# Side-chain swaps in a minibinder against an RNA polymerase alpha domain

The target was an RNA polymerase alpha subunit C-terminal domain-containing protein from a Candidatus Rokubacteria bacterium.

Target sequence: MTTGAPEEDEEAEVASSEAYLREALGKTLEELALPARAINALKGADMHVVADLVQKSETDLVDVKNLGEKSIDEIKAALATLGLSLGMRIDPNVLGALGRGIAGELR

Starting binder: NNERRRLRRLKRQAIRILKQIMKASPNLRESIKYYIKQVEKARSIRELKRIIRIVIFFLLFFPSKDARRFVRELIRLLKQ

Computed backbone of the complex, before any changes:
């Protein structure tokens, strides 16, 4: 059997799905359409990229100085435009497995 | 025709699964609503299956209650 297989197209589609999520999580807070005051408050709480933010719960954000309820609603809306939410956990083992092509075993 | 009917059936099945994920994991509600909108907008089976693959990656990247079961159900849709 010849080896000019369609597997390369499947691998490219898998890489595109992974790349979408990695790119969304790597965005800076400035890339969210948020007021500067909200961005500064988040930076004061040592958050700098979207990945930092999605791992916080809404209740975690209530404890951030100078971050009001309106700002929290704006944060949730901005994350939703990227297909993300607050309170998400990033599993390091899944992230590492994505690099080894675990997506190619999804059938 | 048959292709359009098949697309509607696959969309209905995908949305049903997405709603079950939302019920099982309320913290993912906003993310799942985004993906439901993307499924509703899909104009071809190829486009729909691309969205399904993104949802599978989302569930593996952000594990949820019963994520493994939902991933299997979504993979079955890819094979139709």
């Amino acid at each position: 059997m010849t080896t000019g297989a369609p597997e390369e197209d499947e691998e490219a589609e898998v890489a595109s799905s992974e790349a979408y999520l990695r790119e969304a999580l790597g965005k800076t807070l400035e890339e969210l359409a948020l007021p500067a005051r909200a961005i500064n408050a988040l930076k004061g709480a040592d958050m700098h990229v979207v990945a930092d933010l999605v791992q916080k719960s809404e209740t975690d954000l209530v404890d951030v100085k100078n971050l009001g309820e309106k700002s929290i609603d704006e944060i949730k809306a901005a994350l939703a435009t990227l297909g993300l939410s607050l309170g998400m956990r990033i599993d390091p083992n899944v992230l590492g497995a994505l690099g080894r092509g675990i997506a190619g075993e999804l059938r | 025709n048959n292709e359009r009917r098949r697309l509607r059936r696959l969309k209905r099945q995908a949305i049903r699964i997405l709603k079950q994920i939302m019920k099982a994991s309320p913290n993912l509600r906003e993310s799942i609503k985004y993906y439901i909108k993307q499924v509703e907008k899909a104009r071809s089976i190829r486009e729909l299956k691309r969205i399904i693959r993104i949802v599978i990656f989302f569930l593996l990247f952000f594990p949820s209650k019963d994520a493994r079961r939902f991933v299997r159900e979504l993979i079955r849709l890819l094979k139709q």

All structures and binding outcomes here were predicted by computer, not measured.

## Phe58Lys + Phe61Leu + Pro63Ala

In binder helix 3, Phe58 lay against target Met88, and Phe61 against Leu25, Ile90 and Leu95; loop residue Pro63 grazed target Arg89. Predicted binding was reduced. The mutant could not be placed reliably, and no swap could be singled out.

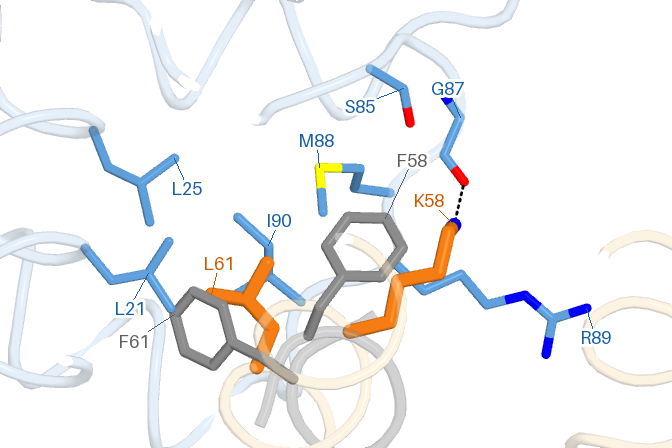
Phe61Leu and Phe58Lys near target Leu25, Met88 and Ile90, with old side chains gray, new ones orange and target residues blue. Throughout, dashed lines are the polar contacts of just the one model drawn; the text counts only contacts that most of the models share.

## Phe57Tyr + Phe62Val + Lys79Arg

Phe57, in helix 3, touched target Val14, Ser17 and Glu18, while loop residue Phe62 met target Met88. The binder's Lys79 had no lasting partner. Together the swaps were predicted to impair binding. The pose became uncertain, perhaps because both contacting rings were altered.

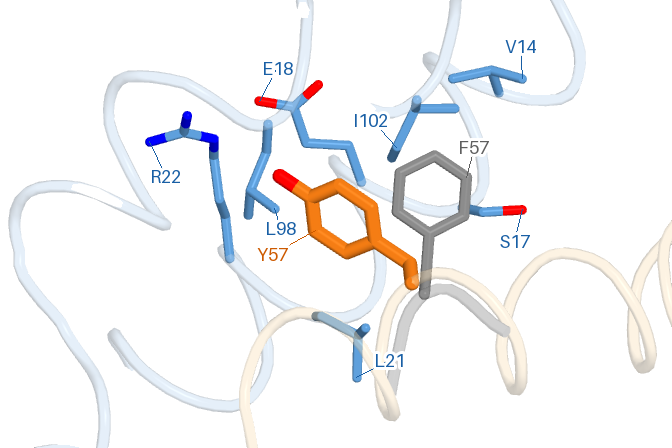
Phe57Tyr beside target Val14, Ser17 and Glu18.

## Asn27Ser + Tyr35Lys + Phe58Gln

In helix 2, Asn27 brushed target Ser85 and Leu86, and Tyr35 brushed Leu21 and Gly83. Binder Phe58 rested on target Met88. Predicted binding was weaker, with no dependable pose. Exchanging rings for flexible polar chains may have cost packing.

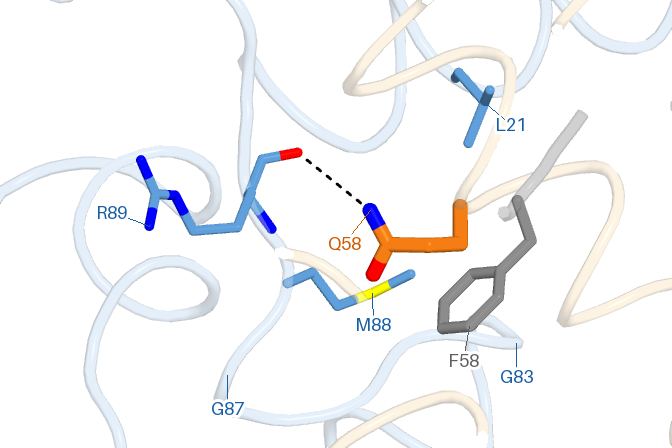
Phe58Gln near target Leu21 and Met88.

## Tyr34Phe

Tyr34, in helix 2, lay on target Thr81 and Gly83. Removing its hydroxyl improved predicted binding, and this mutant became the parent sequence. Phe34 also reached target Leu82, although binder Phe58 lost contact with Met88. A wholly nonpolar ring probably sat better against this helix end.

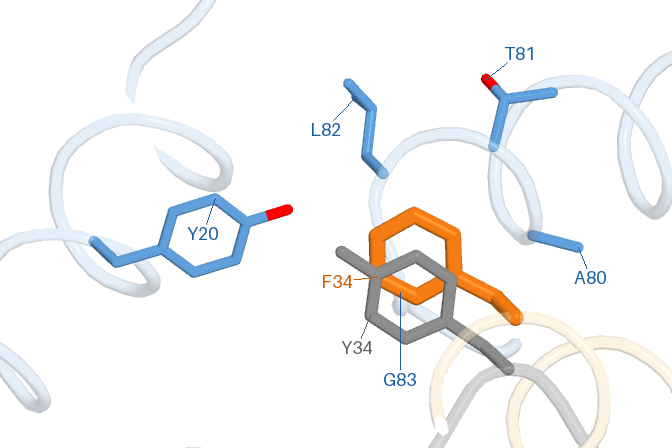
Tyr34Phe beside target Thr81, Leu82 and Gly83.

## Phe57Leu

Binder Phe57 now spanned target Val14, Ser17, Glu18, Gly99 and Ile102. Predicted binding was much weaker with leucine, and no reliable pose emerged. Hydrophobicity alone seemed insufficient without the ring's breadth.

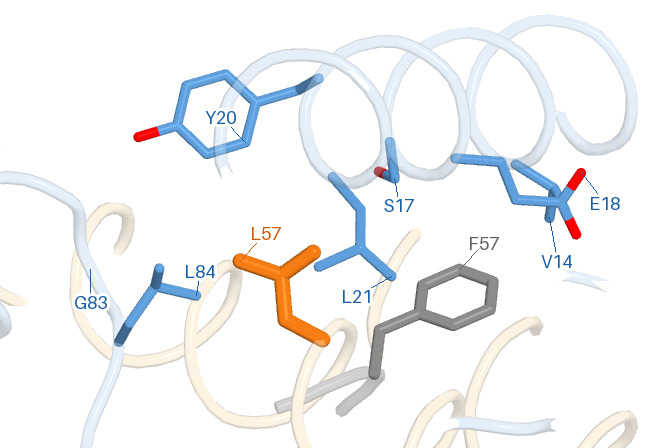
Phe57Leu near target Val14, Ser17 and Leu21.

## Ile56Pro

Ile56, in helix 3, leaned on target Ile102. The swap was expected to hurt binding. Pro56 only grazed that partner, though binder Phe62 gained contact with target Ser85. Proline lacks a backbone NH and may also have distorted the helix.

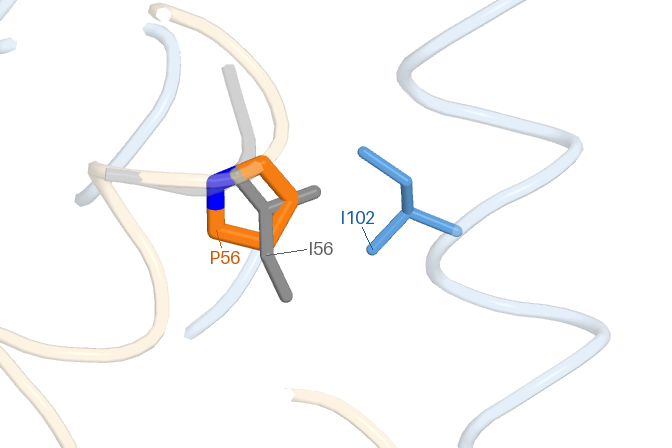
Ile56Pro beside target Ile102.

## Arg46Trp + Phe57Asn + Phe62Leu

Arg46, in helix 3, formed a salt bridge with target Glu13. Binder Phe57 covered the patch around target Val14, and Phe62 covered Gly87 and Met88. Predicted binding was sharply reduced, leaving the pose unresolved. Any of the lost interactions could have contributed.

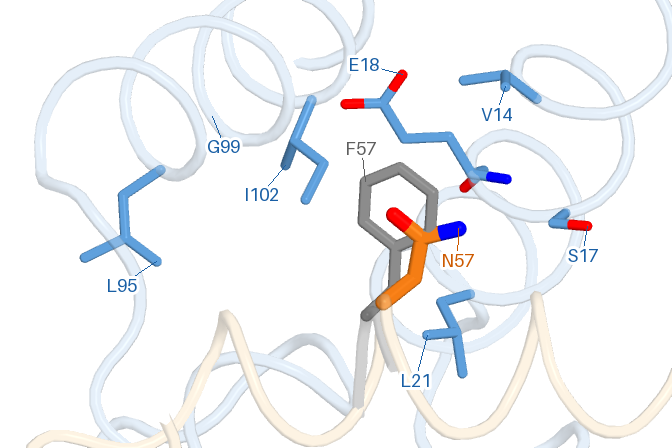
Phe57Asn near target Val14, Ser17 and Ile102.

## Tyr35Leu

Binder Tyr35 rested on target Gly83 and hydrogen-bonded to its backbone. Leucine was predicted to impair binding severely. The mutant had no trustworthy pose, plausibly because leucine offered neither a flat ring nor a hydrogen-bonding side chain.

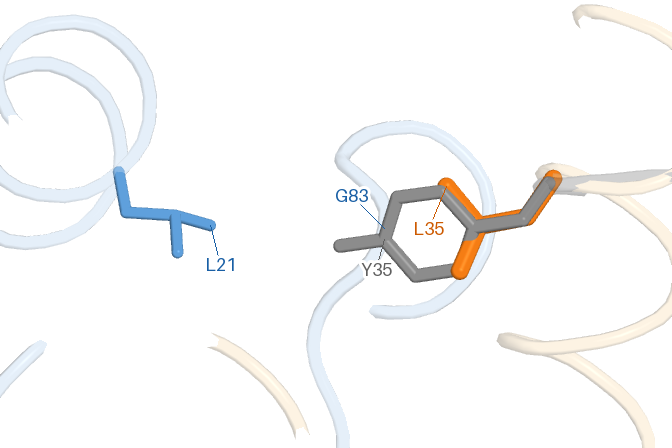
Tyr35Leu, overlaid on the parent's pose, near target Leu21 and Gly83.

## Arg46Leu

This swap alone replaced the binder arginine paired with target Glu13. Predicted binding was reduced. Leu46 found no steady partner, and a new hydrogen bond from binder Arg50 to target Ser16 apparently could not offset the missing charge.

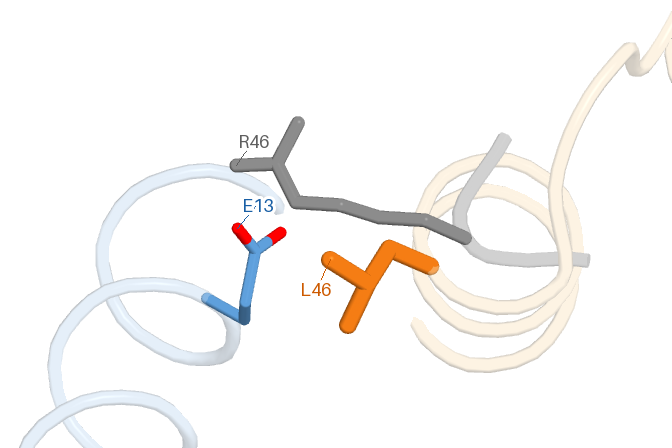
Arg46Leu near target Glu13.

## Phe61Ser

Binder Phe61 touched target Leu25, Met88, Ile90 and Leu95, and its backbone hydrogen-bonded to that of Arg89. Predicted binding was stronger with serine, which was carried forward. Ser61 retained the Met88 contact and backbone bond, while binder Phe58 regained Met88. The smaller residue may have let its neighbor settle closer.

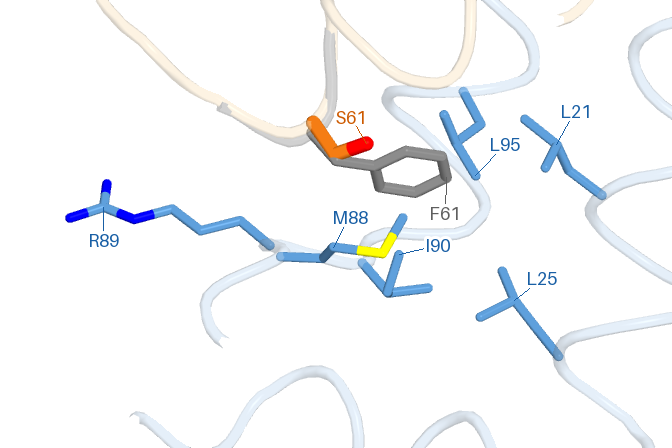
Phe61Ser near target Leu25, Met88, Arg89 and Ile90.

## Phe34Gln

The binder's Phe34 covered target Thr81, Leu82 and Gly83. Glutamine was expected to hurt binding greatly and gave no credible pose. A flexible amide was probably a poor substitute for the rigid, nonpolar ring.

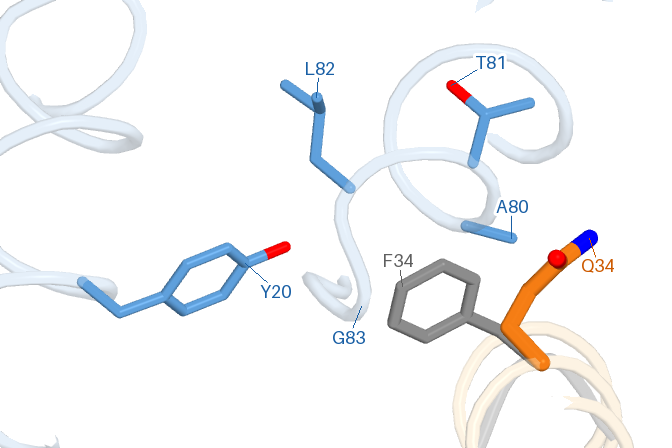
Phe34Gln, overlaid on the parent's pose, beside target Thr81, Leu82 and Gly83.

## Phe62Met

Phe62, in the loop after helix 3, lay across target Gly87 and Met88. Predicted binding was far weaker with methionine. Met62 kept both contacts and added target Ser85, but binder Ile56 lost Ile102, and binder Phe57 traded Val14 and Gly99 for Val94. The ring may have helped position the adjoining helix.

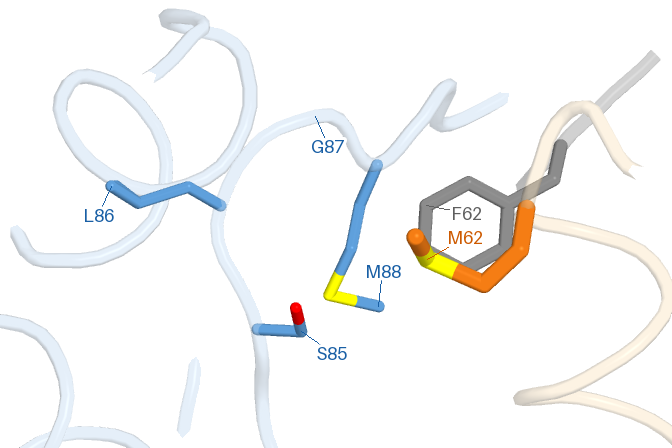
Phe62Met beside target Ser85, Gly87 and Met88.

## Ser31His + Arg46Tyr + Ser61Asn

Ser31, in helix 2, hydrogen-bonded to the backbone of target Leu84. Binder Arg46 paired with target Glu13, and Ser61 met Met88 and Arg89. The combination greatly reduced predicted binding and left the placement uncertain. Crowding at 31 and the lost charge were both possible causes.

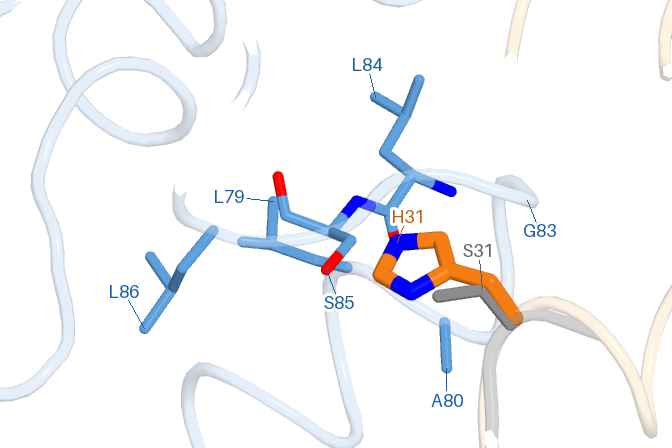
Ser31His, overlaid on the parent's pose, near target Ala80, Leu84 and Ser85.

## Glu30Arg + Ser31Ala + Lys41Glu

In helix 2, Glu30 grazed target Ala80, Ser31 bonded to the target's Leu84 backbone, and Lys41 had no regular partner. Predicted binding was improved, and all three swaps entered the parent sequence. Arg30 lay against target Lys76 despite their like charges, Ala31 gave up the hydrogen bond, and Glu41 remained unengaged. Binder Ile75 gained contact with target Glu105. These contacts did not clearly explain the improvement or assign it to one swap.

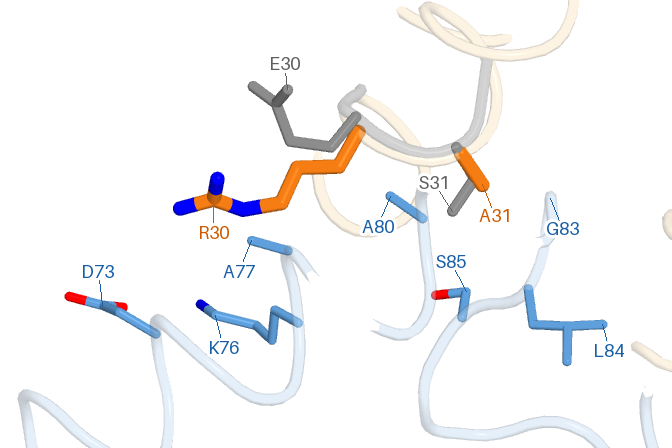
Ser31Ala and Glu30Arg near target Asp73, Lys76 and Leu84.

## Tyr35His

Binder Tyr35 still lay on target Gly83 and bonded to its backbone. Histidine was expected to help binding and was retained. It preserved both interactions, which leucine's side chain could not have done, and its shorter ring may have allowed a closer fit.

Elsewhere, binder Arg30 left target Lys76 to bond with the Asp73 backbone, Ala31 settled on target Leu84, and Lys49 met target Glu13. Binder Arg46 lost its salt bridge to Glu13, and Arg53 lost contact with target Ser17.

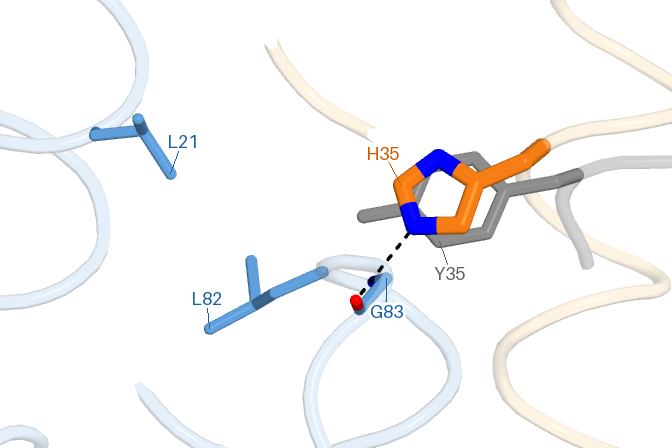
Tyr35His near target Leu21, Leu82 and Gly83.

## Phe58Val

Binder Phe58 now contacted target Leu84, Ser85 and Met88. Predicted binding was essentially unchanged, so the parent sequence stayed. Val58 only skimmed the target, but new contacts may have compensated: binder Phe57 reached Met88, Phe62 reached Leu86, and the Asn27 backbone bonded to Ser85.

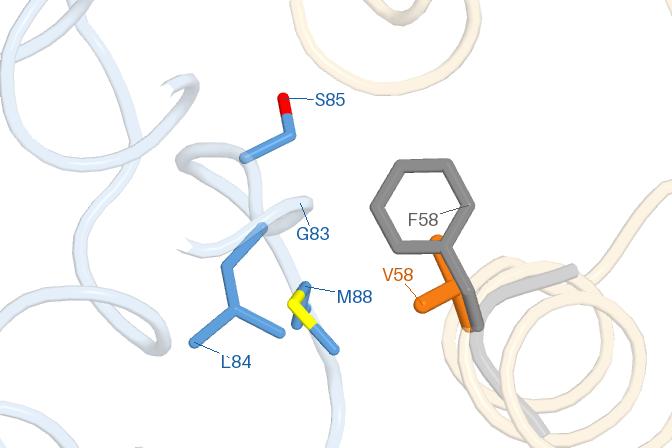
Phe58Val near target Leu84, Ser85 and Met88.

## Phe34Tyr + Lys49Val + Arg50Asn

Binder Phe34 covered target Thr81 through Gly83. In helix 3, Lys49 touched target Glu13, and Arg50 touched Ser16 and Ser17. Predicted binding was much weaker, with no settled pose. The mutant restored a hydroxyl already disfavored and removed positive charge near an acidic surface; either could have mattered.

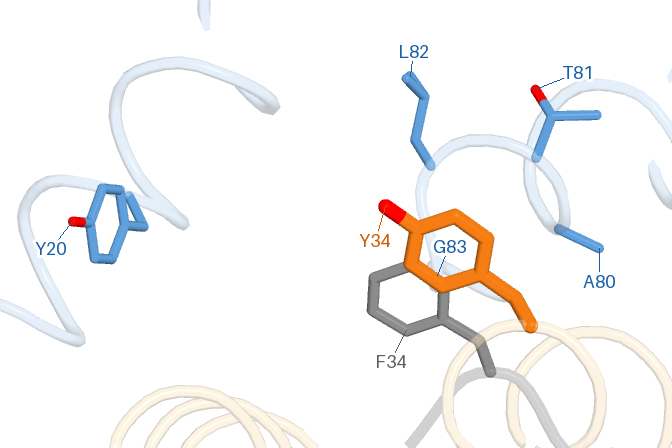
Phe34Tyr beside target Thr81, Leu82 and Gly83.

## Phe34Val

Here only the binder ring over target Thr81, Leu82 and Gly83 was replaced. Valine was predicted to impair binding strongly, and the mutant could not be positioned reliably. Although nonpolar, it was probably too short to cover the patch.

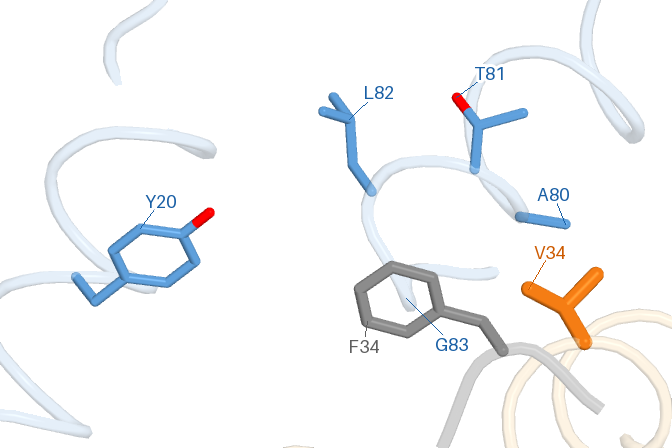
Phe34Val near target Tyr20, Thr81 and Gly83.

## Arg53Asn

Arg53, in helix 3, formed salt bridges with target Glu10 and Glu13 and lay against Val14. Predicted binding was greatly reduced, and no convincing pose remained. Asparagine presumably lacked both the reach and the charge for these glutamates.

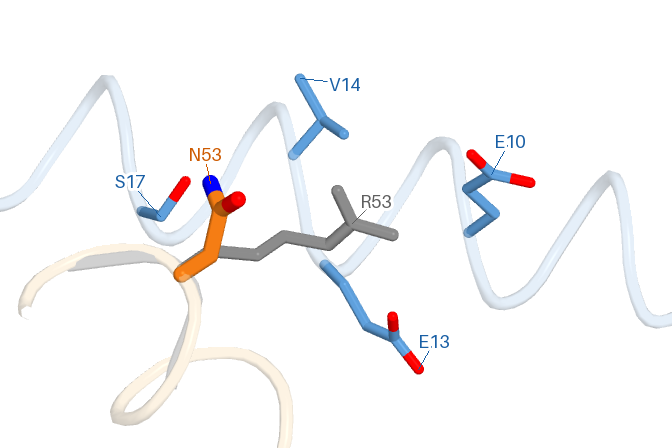
Arg53Asn, overlaid on the parent's pose, near target Glu10, Glu13 and Val14.

## What the target favored

The best design carried Glu30Arg + Ser31Ala + Tyr34Phe + Tyr35His + Lys41Glu + Phe61Ser. Its interface was modelled with confidence, and its predicted binding was far stronger than at the start.

Final binder: NNERRRLRRLKRQAIRILKQIMKASPNLRRAIKFHIKQVEEARSIRELKRIIRIVIFFLLSFPSKDARRFVRELIRLLKQ

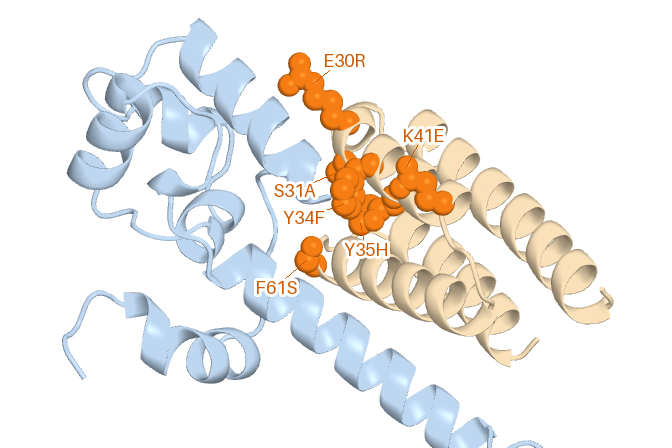
The final complex, with the target pale blue, the binder pale orange and the changed side chains as orange spheres.

The predictions favored long, positive side chains facing the target's acidic helix. Binder Arg53 bridged Glu10 and Glu13, and Arg46 ended up paired with Asp9. Binder Arg30 formed a separate salt bridge with target Asp73, though its contribution was never isolated.

Around target Thr81 to Gly83, they favored phenylalanine at binder position 34 and a hydrogen-bonding ring at 35, with histidine ahead of tyrosine. Binder Phe57, finally resting on target Leu21, and Phe62, on Gly87 and Met88, were best left in place. More bulk was not always useful: serine outperformed phenylalanine at binder position 61, and 58 tolerated valine.

The changes to avoid, by these predictions, were replacing the binder's rings at 34, 35, 57 or 62 with nonaromatic side chains, removing the charge at 46 or 53, and putting proline into helix 3 at position 56.